# Reshaping a minibinder against 4-oxalocrotonate tautomerase

The target is 4-oxalocrotonate tautomerase from Spirochaetota: MPVIRISMAPTNAEVKKELIERVTAEAIAVTGVPAIEFTTFIEEYPYDNIGRAGMTMVDYRASLSK

The starting binder has 89 residues: DEFEFEDEDERLEELVEELLKEFMRRLAKVLPRLPIKSIKFEFKANEDDYEIVIVITPKKDDGDPPVKLEFSLDRDDFERMIKRLKEED

Co-folded model of the target and the binder:
Amino acid sequence: MPVIRISMAPTNAEVKKELIERVTAEAIAVTGVPAIEFTTFIEEYPYDNIGRAGMTMVDYRASLSK
Amino acid sequence: DEFEFEDEDERLEELVEELLKEFMRRLAKVLPRLPIKSIKFEFKANEDDYEIVIVITPKKDDGDPPVKLEFSLDRDDFERMIKRLKEED
């Protein structure tokens, strides 16, 4: 049973729907595994839960804006 | 003796490269609908399955993190996929 995990910053339901549909379609085409066998998880991480350069993403983005 | 292990590693690397090229080709057909700057691929062989890790960097330059896709196949599904890729060659 193929598993797809998508880790990303928060987004709207329409983007998530399109990601699941599009990524799964291409994975089916490559693998030949039927659609029914795929499971996809979208893991949205709040910016406080995302780290970049040793900082939270909140702090990191603040450092870029100077 | 170590000769045998080196042959298997090179074969696995060739299969992984073929897999990544095909997946890249397919994603490229879909990706123009998303503003994407770059795509990176990684392959990892575990005891029970294979993982393909895809990191998609969006064109937006606001410091947002990349989107990470992790795709896991058990060994049977992986072998099925490789067989398909060879047949389309």

The binder's third strand pairs with the target strand running from V3 to S7, while its two helices meet the target surface from R22 to V33. Below, residues belong to the binder unless marked as the target's. Each variant is compared with the reference, the best design so far. Nothing is measured in a laboratory: all structures and outcomes are computed.

## 1. F23Y, R26W, L69A and D77E

In helix 1, F23 touches target A27 and V30, and R26 touches target E26. Strand residue L69 meets target I6 and V23, while D77 in helix 2 hydrogen-bonds to the target M1 backbone.

For this variant, predicted affinity declines. No reliable complex emerges, so the cause is unclear, though alanine may leave a hydrophobic gap.

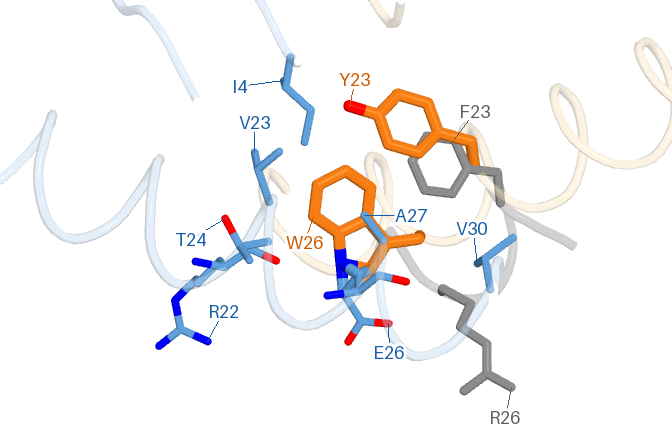
R26W and F23Y near target V23, E26, A27 and V30, with old side chains gray, new ones orange and target residues blue. Dashes in these pictures mark polar contacts in a single prediction; the description keeps to bonds found in a majority of the models.

## 2. F23V

This swap alone replaces the ring lying against target A27 and V30.

The computed verdict is a probable loss in affinity. The binding geometry becomes uncertain; valine, short and β-branched, probably reaches less far and suits a helix poorly.

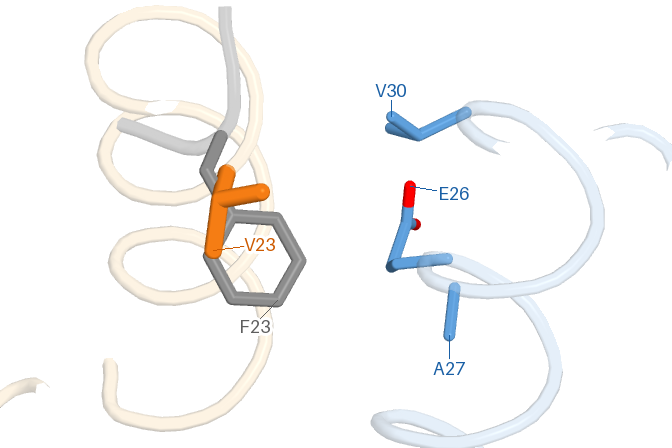
F23V beside target E26, A27 and V30.

## 3. M81A

M81, in helix 2, rests against target V30 and T31.

The binder carrying M81A is predicted to outperform the reference, and replaces it. A81 keeps only the target T31 contact, but D77 gains target P2 and R80 gains target V33. The smaller side chain may let the helix settle closer.

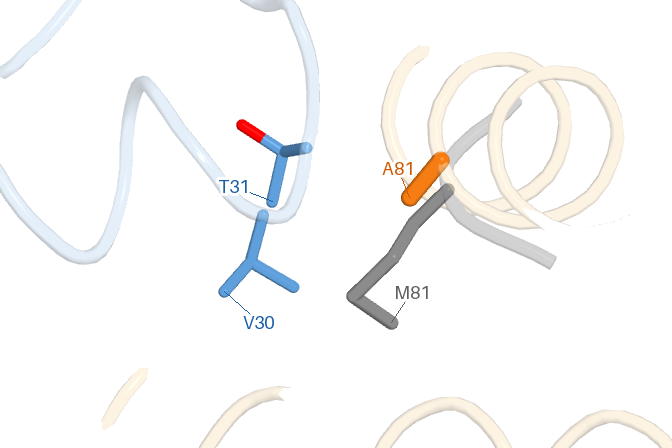
M81A beside target V30 and T31.

## 4. F23L, R33S and I54V

F23 covers target A27 and V30, loop residue R33 sits near the like-charged target R22, and I54 in strand 2 makes no lasting target contact.

The predicted effect on binding is neutral, so the reference stays. L23 keeps only target V30, S33 has no partner, and L27 gains target V23. Relieved repulsion may offset lost packing.

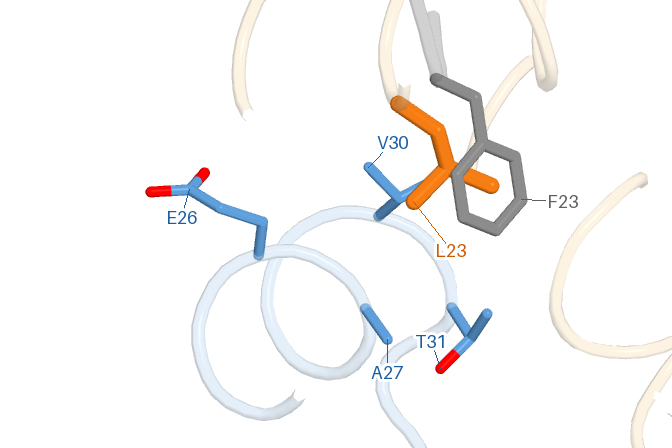
F23L beside target E26, A27 and V30.

## 5. E22A, F23L, L73F and D77K

E22 and F23 both touch target V30, and L73 touches target P2. D77 bonds to the target M1 backbone, close to the like-charged target E37.

In silico, this looks like a downgrade. K77 forms a salt bridge with target E37 and F73 adds target T31 and F38, but the bond to target M1 disappears and positions 22 and 23 largely release target V30. Those losses may outweigh the gains.

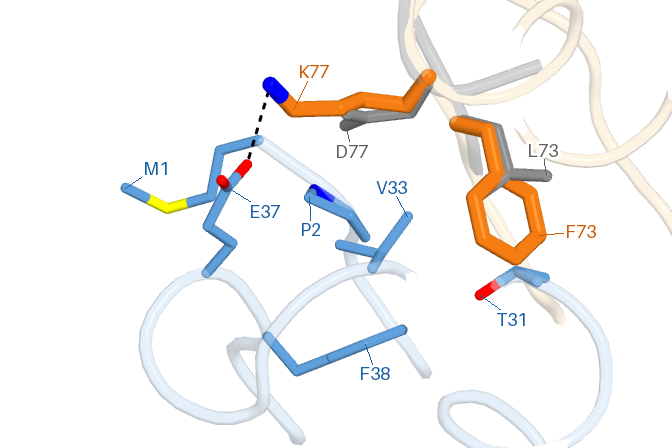
D77K and L73F among target M1, P2, T31, E37 and F38.

## 6. F23L, R33S, D62I and D77Q

Two earlier swaps return alongside changes to D62, a loop residue with a backbone hydrogen bond to target R61, and D77, the partner of target M1.

Predicted affinity falls, and the binder cannot be placed with confidence. Since variant 4 tolerates F23L and R33S, suspicion falls on removing one or both aspartates.

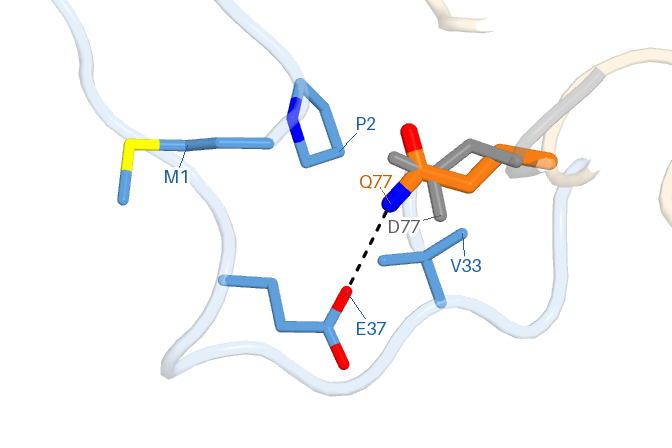
D77Q near target M1, V33 and E37.

## 7. L19A, P66E, R80Q and A81L

L19 touches target V30, and P66 grazes target S7. R80 lies against target V33 and pairs with target E37, while A81 meets target T31.

The prediction is a probable large loss in affinity, with no dependable pose. Losing the salt bridge and restoring bulk at 81 are plausible causes, but neither is isolated.

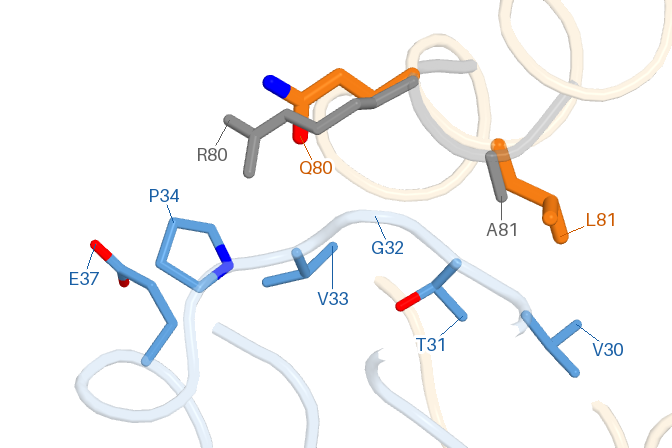
R80Q and A81L near target T31, V33 and E37.

## 8. F71R, A81L and R84H

F71 projects from strand 3 onto target I4, V23 and A27. A81 meets target T31, and R84 hydrogen-bonds to the target A29 backbone.

This binder is predicted to underperform the reference badly, and its placement is unresolved. Burying arginine among hydrophobic residues is probably costly, although the other swaps may contribute.

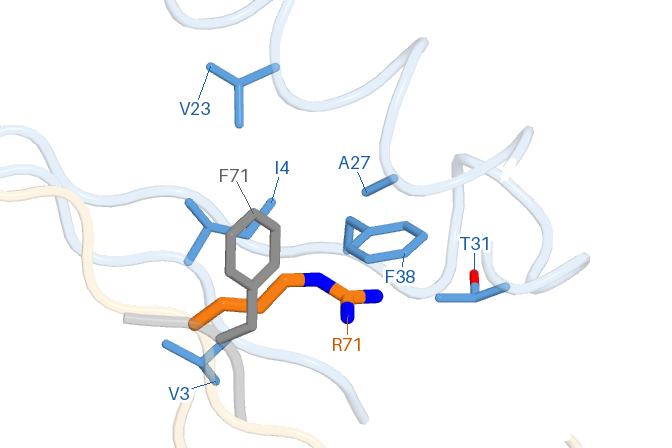
F71R among target I4, V23, A27 and F38.

## 9. V30I, G63N, L73Y and R84E

Binder V30 touches target R22 and E26, G63 skims target M57, and L73 meets target P2. R84 bonds to the target A29 backbone.

The computed effect on binding is strongly negative, leaving no trustworthy contacts to inspect. One possible reason is that glutamate cannot donate arginine's hydrogen bond to a backbone carbonyl.

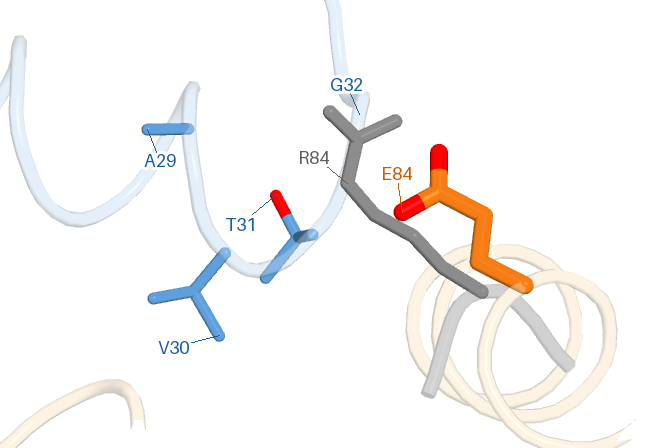
R84E near target A29, V30 and G32.

## 10. L34F, G63A and S72V

Loop residue L34 has no persistent target partner, G63 skims target M57, and S72 pairs with target V3 through the backbone.

In silico, this looks like a major upgrade, and it becomes the reference. A63 touches target R61 and forms a backbone hydrogen bond with it, V72 keeps the strand pairing, and F34 still lacks a partner. K68 gains target S7, while D64 loses target Y47. Alanine may stiffen the loop and valine favor the strand, but their contributions cannot be separated.

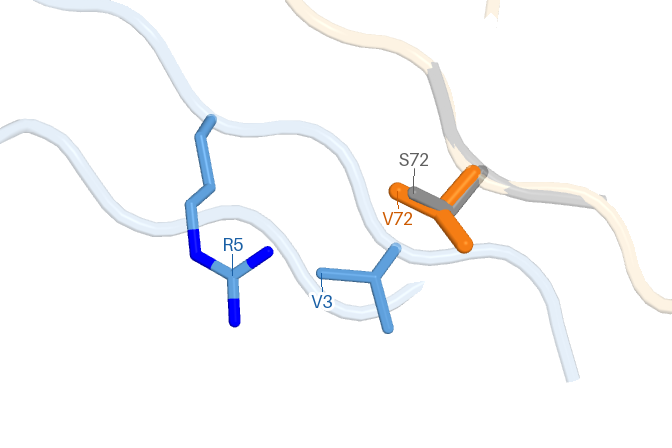
S72V beside target V3 and R5.

## 11. E17D

E17, in helix 1, makes no sustained contact with the target.

Predicted affinity holds steady, and the reference stays. D17 also lacks a partner, which probably explains the tolerance. A hydrogen bond appears between D62 and target Y60, without evident benefit.

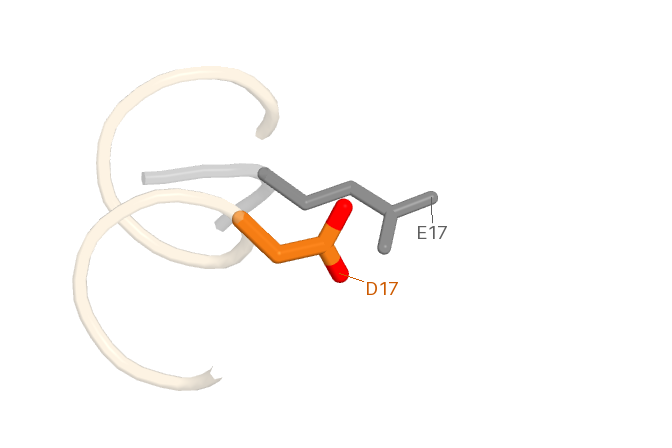
E17D, with no target residue close enough to draw.

## 12. L19K, L20M, E70V and L85Q

L19 touches target V30, and E70 meets target R5 through both backbone pairing and packing. L20 and L85 have no regular target partners.

The computed verdict is a probable gain in affinity, making this the new reference. K19 keeps its contact with target V30 and adds a hydrogen bond to that backbone, suiting lysine's hydrocarbon stem and polar tip. V70 retains the pairing, M20 brushes target V30 and T31, and F23 gains target V23 and E26, though L73 loses target P2. No single swap can claim the improvement.

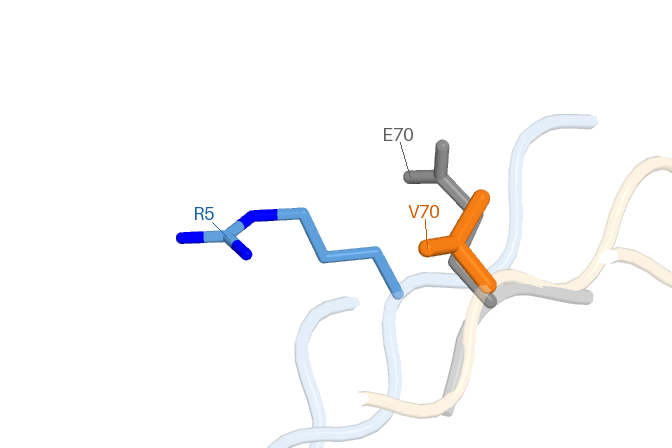
E70V beside target R5.

## 13. F23L, R33D and V67I

F23 now spans target V23, E26, A27 and V30. R33 touches target V15, and V67 in strand 3 touches target M8.

This binder is predicted to fall short of the reference. L23 loses target V23, D33 has no partner, and I67 only grazes the target strand. Looser packing at several points may be responsible.

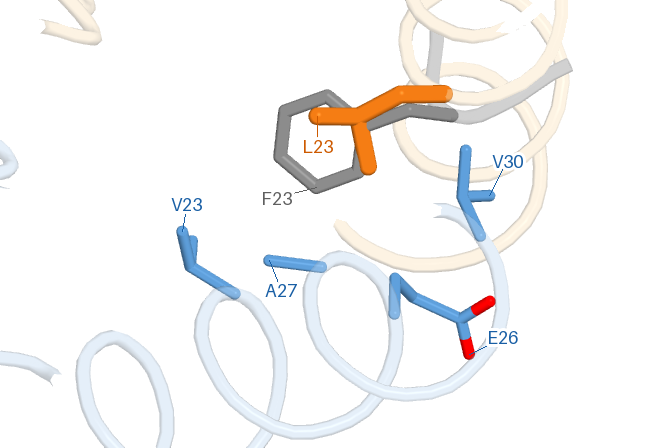
F23L near target V23, E26, A27 and V30.

## 14. P66I

P66 sits just before strand 3 and makes only glancing contact with target S7.

The predicted effect on binding is negative. I66 reaches target M8 and L19, and backbone pairing extends, but the loop loses contacts with target Y47, R61 and L64. Proline's rigidity probably holds that loop in a useful shape.

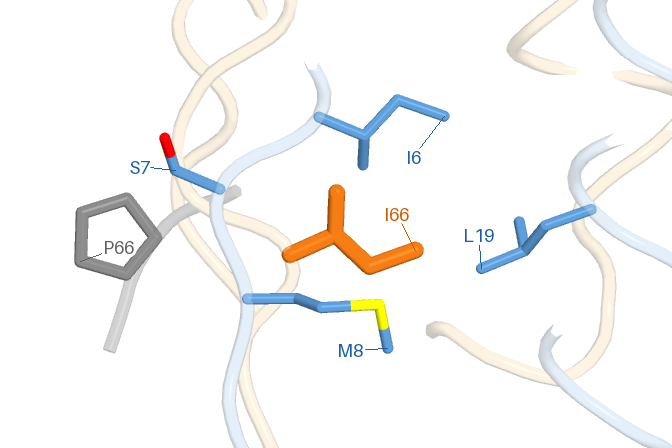
P66I near target S7, M8 and L19, with the old binder overlaid on the new pose.

## 15. L69Y

L69 lies against target I4, I6 and V23.

In silico, this looks like a wash, so leucine stays. Y69 keeps only target I6, and the contacts do not explain why that costs nothing apparent.

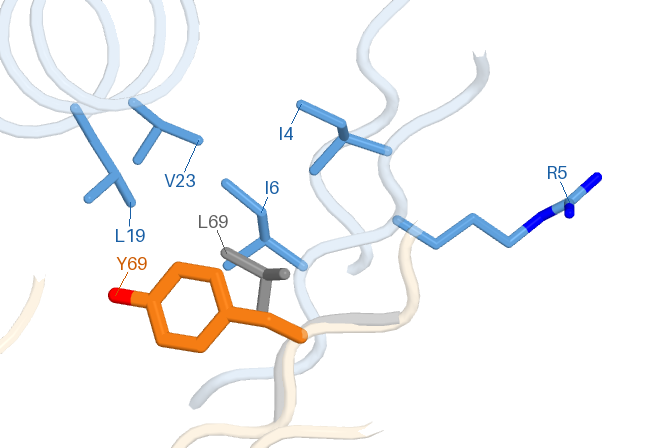
L69Y near target I4, I6 and V23.

## 16. K19R, F23L, R26K and L27T

All four lie in helix 1. K19 bonds to target V30, F23 spans target V23 to V30, R26 forms a salt bridge with target E26, and L27 touches target V23.

Predicted affinity declines. K26 preserves the salt bridge, and R19 bonds to the target A29 backbone instead. However, L23 retains only target E26, and T27 scarcely reaches target V23, suggesting that polar contacts cannot replace the hydrophobic cover.

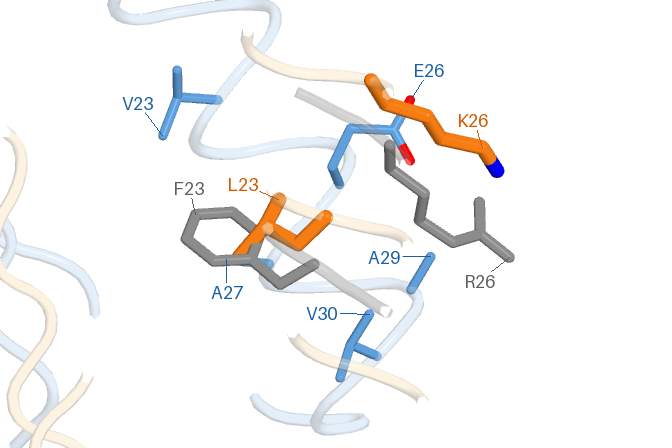
F23L and R26K near target V23, E26, A27 and V30.

## 17. F23Y

F23 contacts target V23, E26, A27 and V30.

The prediction is probably no real difference, so phenylalanine stays. Y23 preserves those contacts and adds a hydrogen bond to the target V23 backbone. The ring seems to matter more than the hydroxyl.

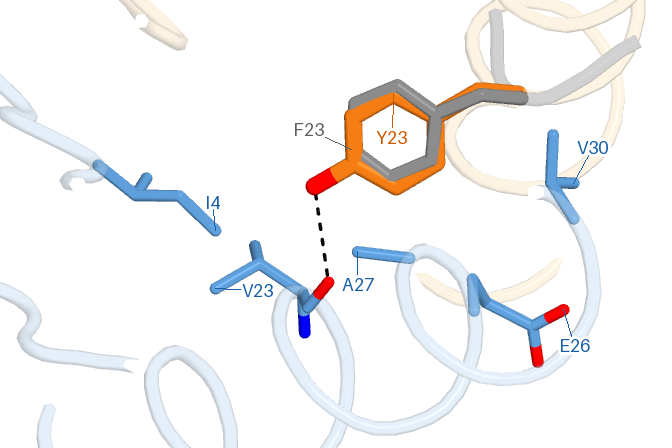
F23Y near target V23, E26, A27 and V30.

## What the target favors

The best design is variant 12, which carries M81A, L34F, G63A, S72V, L19K, L20M, E70V and L85Q and is predicted to bind far better than the start.

Its sequence is: DEFEFEDEDERLEELVEEKMKEFMRRLAKVLPRFPIKSIKFEFKANEDDYEIVIVITPKKDDADPPVKLVFVLDRDDFERAIKRQKEED

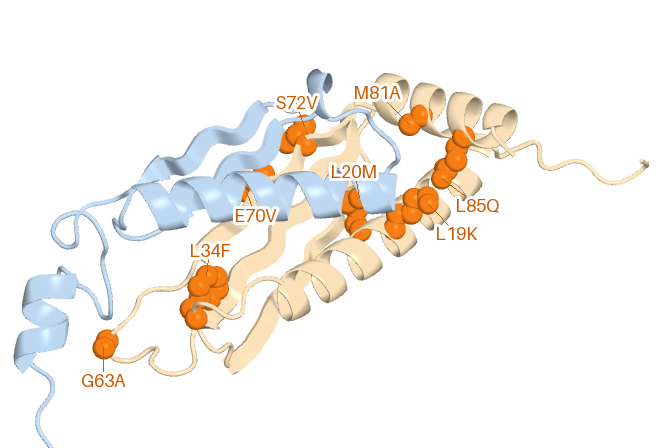
The final complex, with the target pale blue, the binder pale orange and side chains changed from the start as orange spheres.

The predictions favor a strand whose positions 68, 70 and 72 pair with target S7, R5 and V3, with valine acceptable at the latter two. Between them, large hydrophobic side chains at 69 and 71 cover target I4, I6, V23 and A27. Position 23 suits an aromatic ring against the target helix, position 81 suits alanine, and position 66 suits proline, preserving the loop that reaches target R61.

Around this core, the favored design uses K19 and R84 to bond to the target backbone, R26 to pair with target E26, and D74 and D77 to hold target M1.

The clearest swaps to avoid are valine at 23 and isoleucine at 66. Evidence from combined swaps also cautions against charge at 71, bulk at 81, and replacing D77 or R84. Added contacts alone do not ensure better predicted binding, especially when they displace existing ones.